Researcher: The target is a DUF3006 domain-containing protein from Eubacteriales, with this sequence: MAKYQQYESVLLRDGQIGTIVEVFEPDFYLVDIGHSPKDWDNIDITEADILRKATKEELEREYQESMRQLREQGILE

The starting design is a 69-residue minibinder: MSEEEIKKVVEKLKKTFLDNLDEKFKRNYEKLKALAPNLSEEQKTKIVSERLARFFVNKTAQIVKRLRQ

The two are predicted to dock like this:
């Protein structure tokens, strides 16, 4: 049984925060990463690439970084 | 944020995504080719296209939801 569920956000071993969009039993995942349309990406990872669930503080920080990048790119004012 | 402002943000997200789409497609196609070498060209194109479309819709919806709060 997979340890993480669809739509959970996780801290990856490389320091990125990602959101699981598909779970392939028993331990393979498709994860969304990135902060803006320029660097949005899907990555295929295994459970070994995941350290733990992301904290609420980490998720808020990701949101603020996304907003900062959207402002820098002229998408938000 | 007004609905007019949100619509402008969505159009800019779309433009930026589209400007980068060819690079994203090529990168994701090459990843899939390496992971699943037995898939046909048509199968790989369909899978990558569907993943990118879903990604754009999901990310845009998340941003719009936050902007309306």
């Amino acid at each position: 049984m997979a340890k993480y569920q669809q739509y959970e956000s996780v801290l990856l071993r490389d320091g990125q925060i990602g959101t699981i969009v598909e779970v392939f039993e028993p331990d393979f995942y498709l994860v969304d990463i990135g902060h803006s349309p320029k660097d949005w990406d899907n990555i295929d990872i295994t459970e070994a690439d995941i350290l733990r669930k992301a904290t609420k503080e980490e998720l808020e920080r990701e949101y603020q970084e996304s907003m900062r990048q959207l402002r820098e790119q002229g998408i938000l004012e | 944020m007004s609905e007019e402002e949100i619509k402008k943000v969505v159009e800019k997200l779309k433009k930026t995504f589209l400007d980068n789409l060819d690079e994203k497609f090529k990168r994701n196609y090459e990843k899939l080719k390496a992971l699943a070498p037995n898939l046909s060209e048509e199968q790989k194109t369909k899978i990558v296209s569907e993943r990118l479309a879903r990604f754009f819709v999901n990310k845009t919806a998340q941003i719009v939801k936050r902007l309306r709060q």

What does the site look like?

Modeller: Every structure and binding outcome here is predicted from modelled complexes, not measured. The target offers a nonpolar patch made of loop residues Pro37, Trp40 and Ile75 and helical Leu70, alongside strands carrying acidic Glu22, Asp32, Asp41 and Asp44. Two binder helices cover this surface. Each step is compared with the reference, the best design so far, initially the starting sequence.

Researcher: What does Arg27Glu + Arg51Tyr do?

Modeller: Predicted binding is greatly reduced. The binder's Arg27 and Arg51 form salt bridges with target Asp41 and Asp44, and the variant cannot be placed reliably. Removing two positive charges and adding a negative one probably suits these acidic strands poorly.

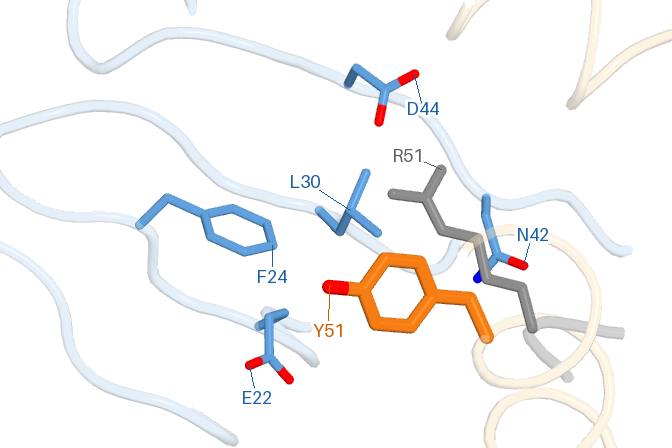
Arg51Tyr, with the old side chain gray, the new one orange, and target residues including Leu30 and Asp44 blue. Here and below, any dashes link polar atoms that lie close in one sampled model; only those that persist from model to model count as bonds in the text.

Researcher: And Phe17Met + Ile63Leu?

Modeller: The pair is computed to be unfavorable. Binder Met17 keeps the contact with target Trp40 and adds Pro37, but binder Leu63 loses Trp40, retaining only Leu70. The binder's Lys12 also loses a backbone hydrogen bond to target Gly74. Either replacement could be responsible.

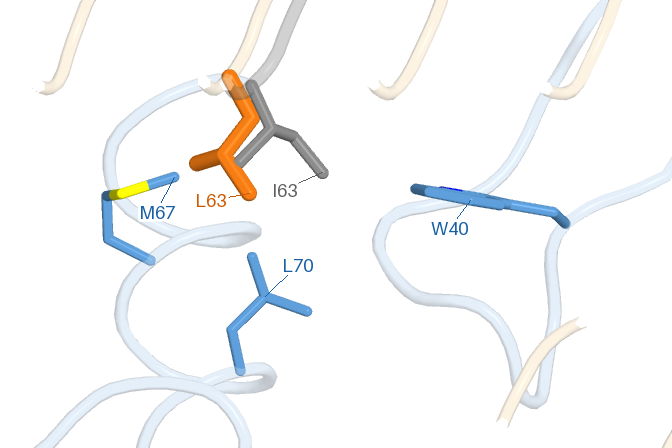
Ile63Leu with target Trp40, Met67 and Leu70.

Researcher: What about Leu13Ile + Lys31His, both in the first helix?

Modeller: They are expected to reduce affinity. Binder Leu13 touches target Pro37, Trp40, Leu70 and Ile75, whereas isoleucine, branching nearer the backbone, reaches only the first two. Histidine also gives up the lysine's salt bridge to target Asp41, so both packing and charge may matter.

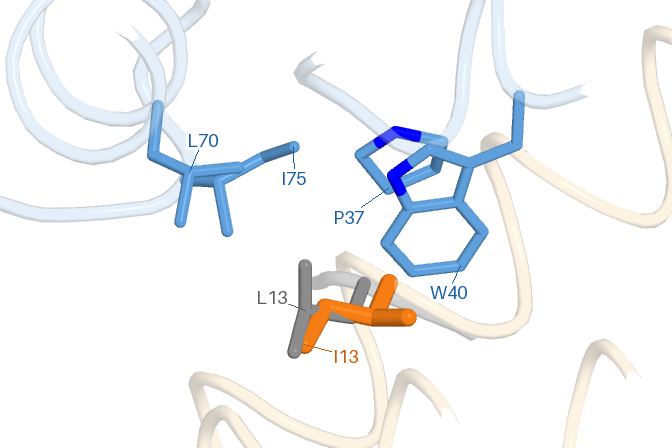
Leu13Ile with target Pro37, Trp40, Leu70 and Ile75.

Researcher: How does Leu13Asn fare alone?

Modeller: It is computed to be strongly unfavorable. No dependable bound arrangement emerges. A polar amide is presumably costly to bury in the nonpolar patch that leucine covers.

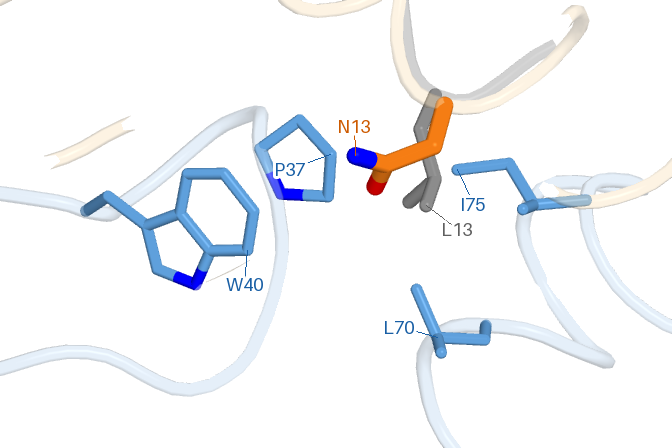
Leu13Asn with target Pro37, Trp40, Leu70 and Ile75.

Researcher: And Asn20His?

Modeller: Predicted binding is improved, making this the reference. Asparagine in the first helix only grazes target Pro37 and Lys38, while histidine rests against Lys38. Its ring may supply the reach needed to meet that loop.

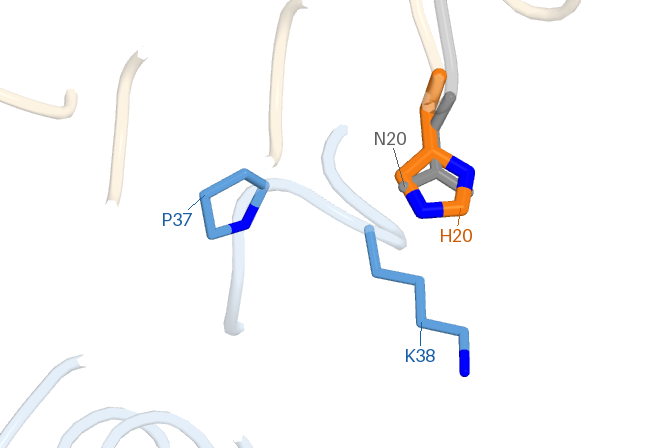
Asn20His with target Pro37 and Lys38.

Researcher: What happens with Arg66Trp + Leu67Pro, near the end of the second helix?

Modeller: This step is expected to reduce affinity. Binder Arg66 pairs with target Glu60 and lies against Tyr63, while binder Leu67 touches target Leu76. Neither new residue holds a lasting contact. Proline lacks a backbone amide hydrogen and may disturb the helix end.

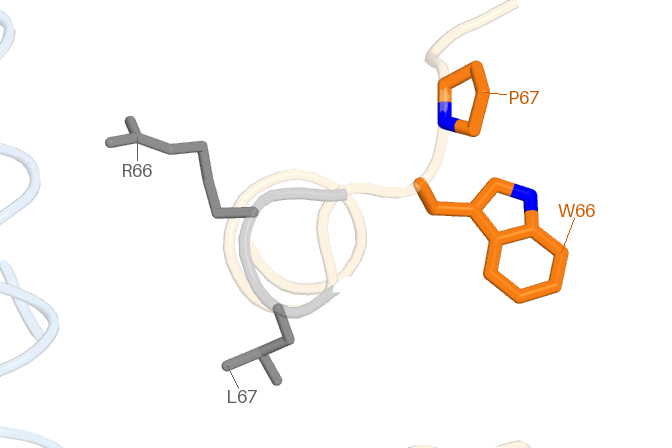
Arg66Trp + Leu67Pro, with the old binder overlaid on the new pose and no target residue near enough to draw.

Researcher: And His20Glu + Arg27Asn?

Modeller: Predicted binding is essentially unchanged, so the reference stays. Binder Glu20 still meets target Lys38, while binder Asn27 loses the salt bridge to target Asp41. That bridge may be dispensable, or glutamate near a lysine may compensate.

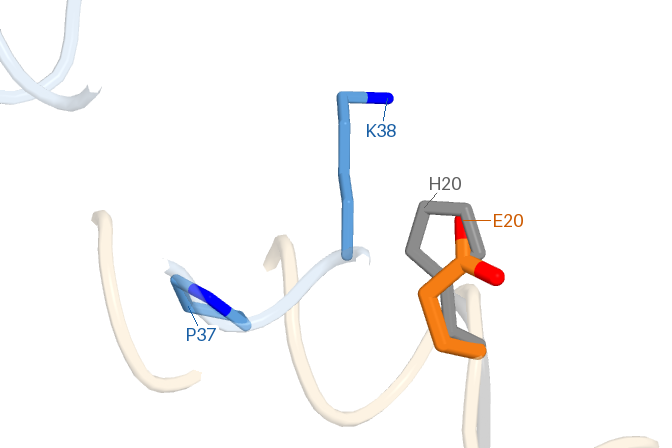
His20Glu with target Pro37 and Lys38.

Researcher: What comes of Leu13Ser + Leu35Arg?

Modeller: Affinity is expected to be sharply reduced. The small, polar serine merely brushes target Pro37 and Ile75, and binder position 35 shifts from target Asp44 to Phe28. Binder Val9 and Leu67 both leave target Leu76. Poor coverage of the nonpolar patch would fit the Leu13Asn result, though the arginine may contribute.

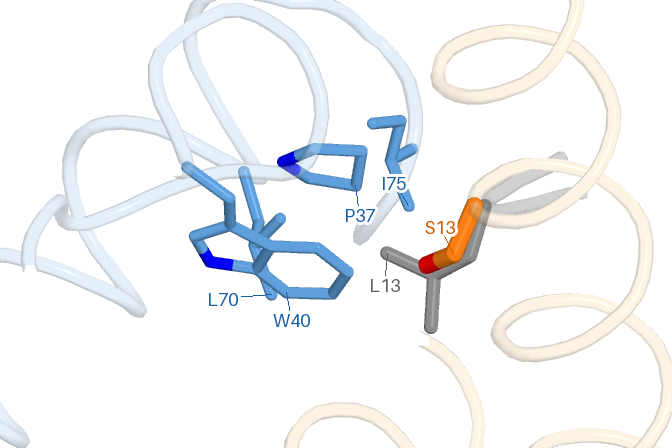
Leu13Ser with target Pro37, Trp40, Leu70 and Ile75.

Researcher: How about Lys31Arg + Arg66Trp?

Modeller: The combination is computed to be favorable, and both join His20 in the reference. Binder Arg31 preserves the salt bridge to target Asp41 and a hydrogen bond to the Asn42 backbone. Binder Trp66 trades the bridge to target Glu60 for broader packing along the target helix, on Tyr63, Ser66 and Met67. That may explain the gain, although neither replacement is isolated. It also suggests that proline was the difficulty in Arg66Trp + Leu67Pro.

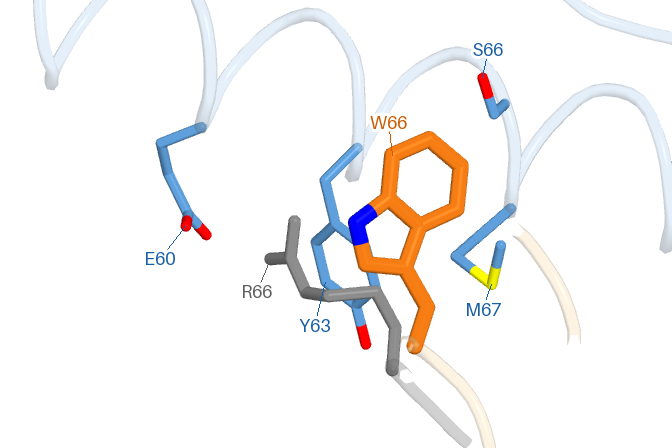
Arg66Trp with target Glu60, Tyr63, Ser66 and Met67.

Researcher: And Leu13Phe + Arg51Met?

Modeller: Predicted binding is severely reduced. The complex is too uncertain to assign contacts. Phenylalanine may crowd leucine's place against target Pro37, Trp40 and Ile75, and neutral methionine cannot replace the salt bridge to target Asp44.

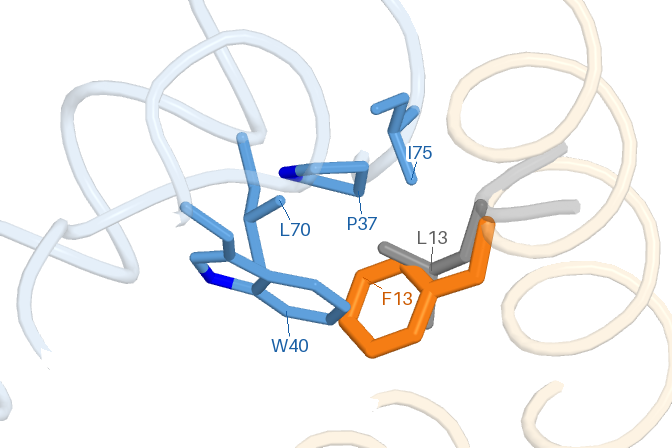
Leu13Phe with target Pro37, Trp40, Leu70 and Ile75.

Researcher: What does Phe17Trp + Ile63Met give?

Modeller: It is computed to be unfavorable. Both new side chains still touch target Trp40, and methionine keeps target Leu70, so their own contacts do not explain the result. Elsewhere, binder Lys59 loses its hydrogen bond to the backbone of target Gly34.

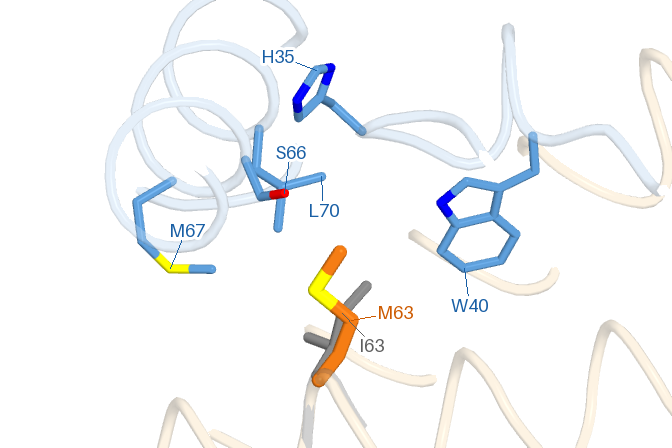
Ile63Met with target residues including Trp40, Met67 and Leu70.

Researcher: And Lys24Glu + Arg51Leu?

Modeller: These are expected to reduce affinity greatly. Binder Lys24 donates hydrogen bonds to the target backbone at Pro37, Lys38 and Trp40. Glutamate cannot, and it brings negative charge close to target Asp41. Binder Leu51 touches target Asn42 in place of arginine's contact with Leu30 and bridge to Asp44. Both replacements probably worsen the charge match.

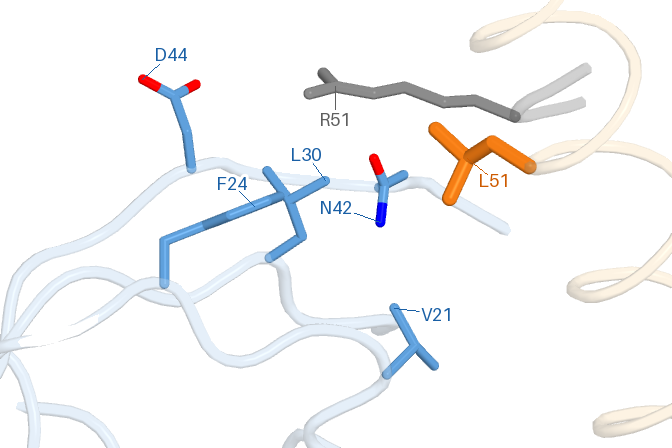
Arg51Leu with target residues including Leu30, Asn42 and Asp44.

Researcher: What about Lys24Tyr + Arg27Trp?

Modeller: The computed effect is about neutral, and neither is carried forward. Tyrosine keeps a hydrogen bond to the backbone of target Pro37, and tryptophan donates one to target Asp41. Uncharged donors apparently can serve at these binder positions.

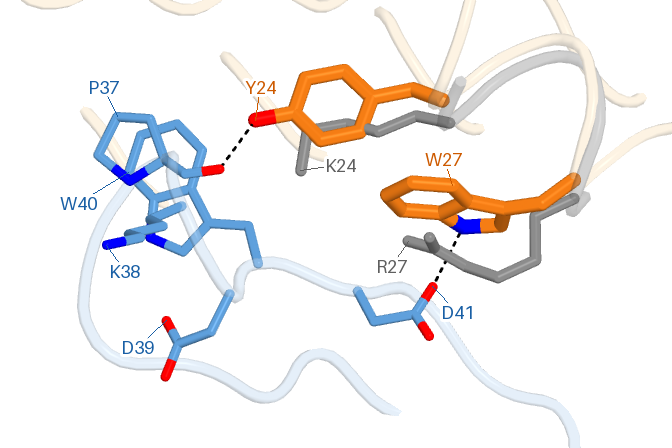
Lys24Tyr + Arg27Trp with target Pro37 through Asp41.

Researcher: And Ile63Leu + Trp66Pro?

Modeller: Predicted binding stays about level, leaving the reference in place. Binder Leu63 keeps target Trp40 and loses Leu70, while its backbone hydrogen-bonds to target Tyr63. Proline retains only Tyr63 among tryptophan's partners. The new bond, and binder Leu13 reaching target Leu70, might offset the lost packing.

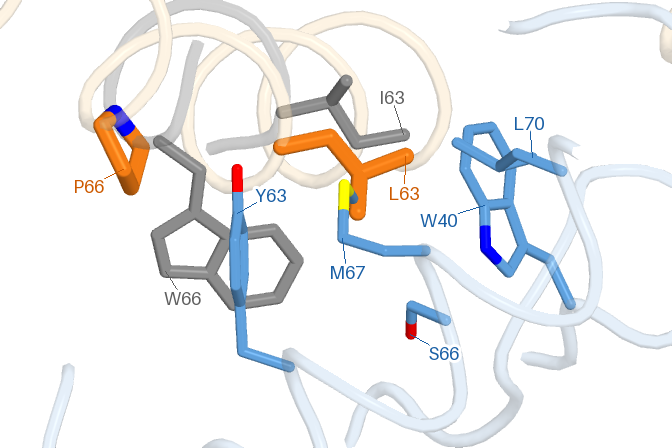
Ile63Leu + Trp66Pro with target Trp40, Tyr63, Ser66, Met67 and Leu70.

Researcher: How does Arg31Leu + Lys59Trp fare?

Modeller: This step is computed to be highly unfavorable. Leucine loses arginine's links to target Asp41 and Asn42. Binder position 59 moves from target Gly34 and Trp40 to His35, Ser36 and Pro37. Meanwhile, binder Leu13 leaves Pro37 and binder Phe17 leaves Trp40, suggesting that the bulky ring rearranges packing around the target loop.

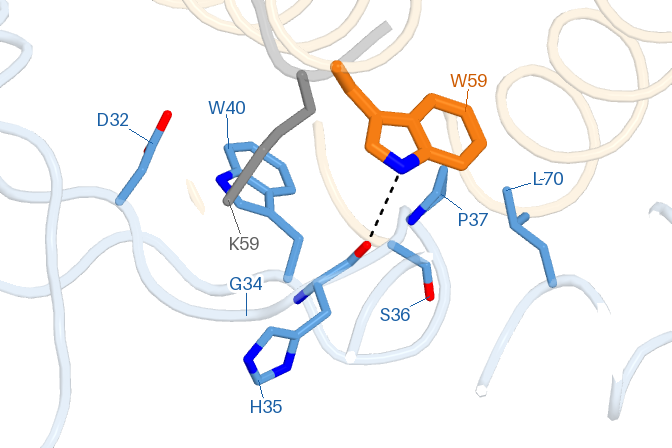
Lys59Trp with target residues including Gly34, His35, Pro37 and Trp40.

Researcher: And Phe55Leu + Ile63Val, in the second helix?

Modeller: They are expected to enhance affinity greatly, and both enter the reference. Binder Leu55 keeps target Asp32, Trp40 and Asp41 but releases Asn42, while binder Val63 keeps target Leu70 and releases Trp40. Binder Asn28 gains a hydrogen bond to target Asp41, and binder Lys59 now touches target Ile33. Smaller side chains may let the helices settle more closely, but the credit belongs to the pair.

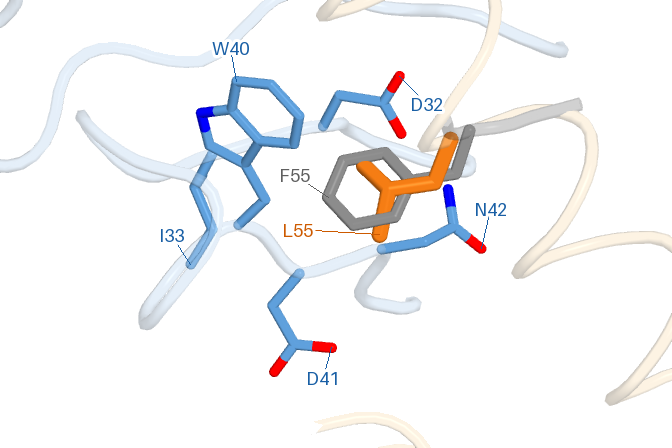
Phe55Leu with target Asp32, Ile33, Trp40, Asp41 and Asn42.

Researcher: What does Leu13Met do?

Modeller: Predicted binding is roughly unchanged, so leucine stays. Methionine holds target Pro37 and Trp40 but loses Ile75, and binder Val9 leaves target Leu76. A flexible nonpolar chain of similar size seems an adequate substitute.

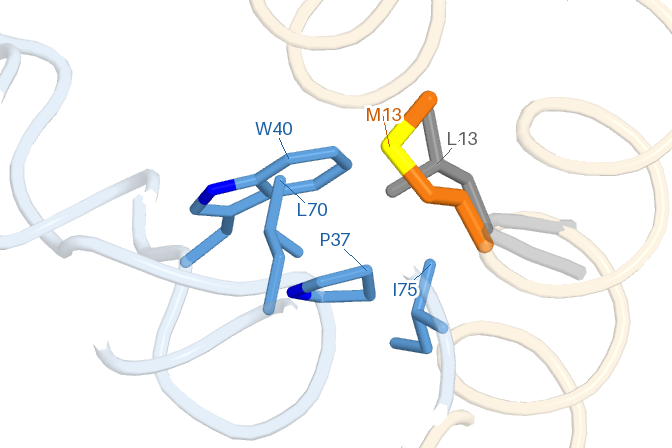
Leu13Met with target Pro37, Trp40, Leu70 and Ile75.

Researcher: Which design is best overall?

Modeller: The one carrying Asn20His + Lys31Arg + Phe55Leu + Ile63Val + Arg66Trp. Its predicted binding is greatly improved over the start, and its interface is modelled with confidence.

Its sequence is: MSEEEIKKVVEKLKKTFLDHLDEKFKRNYERLKALAPNLSEEQKTKIVSERLARLFVNKTAQVVKWLRQ

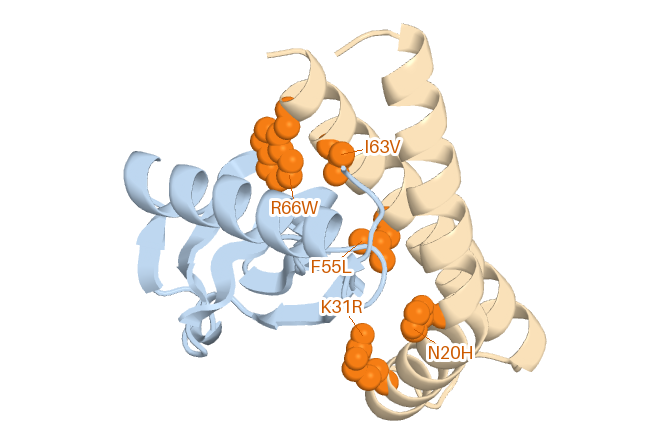
The whole final complex, with the target pale blue, the binder pale orange, and side chains differing from the start as orange spheres.

Researcher: What does this target want from a binder?

Modeller: The predictions favor a medium-sized nonpolar residue, leucine or methionine, at binder position 13 against target Pro37 and Trp40, with binder Phe17 alongside. They favor histidine over asparagine at position 20, and the smaller Leu55 and Val63 together. Binder Trp66, favored together with Arg31, covers the target helix, though a variant with proline there does comparably.

Around that core, the predictions favor positive charges or hydrogen-bond donors: binder Lys24 and Lys59 toward the target's loop backbone, Arg31 toward target Asp41, and Arg51 toward target Asp44. Binder position 27 appears more tolerant. The clearest thing to avoid is a polar residue at binder position 13. Paired replacements also argue, less directly, against phenylalanine or isoleucine there, acids at 24 or 27, tryptophan at 59, proline at 67, and losing the positive charge at 31 or 51.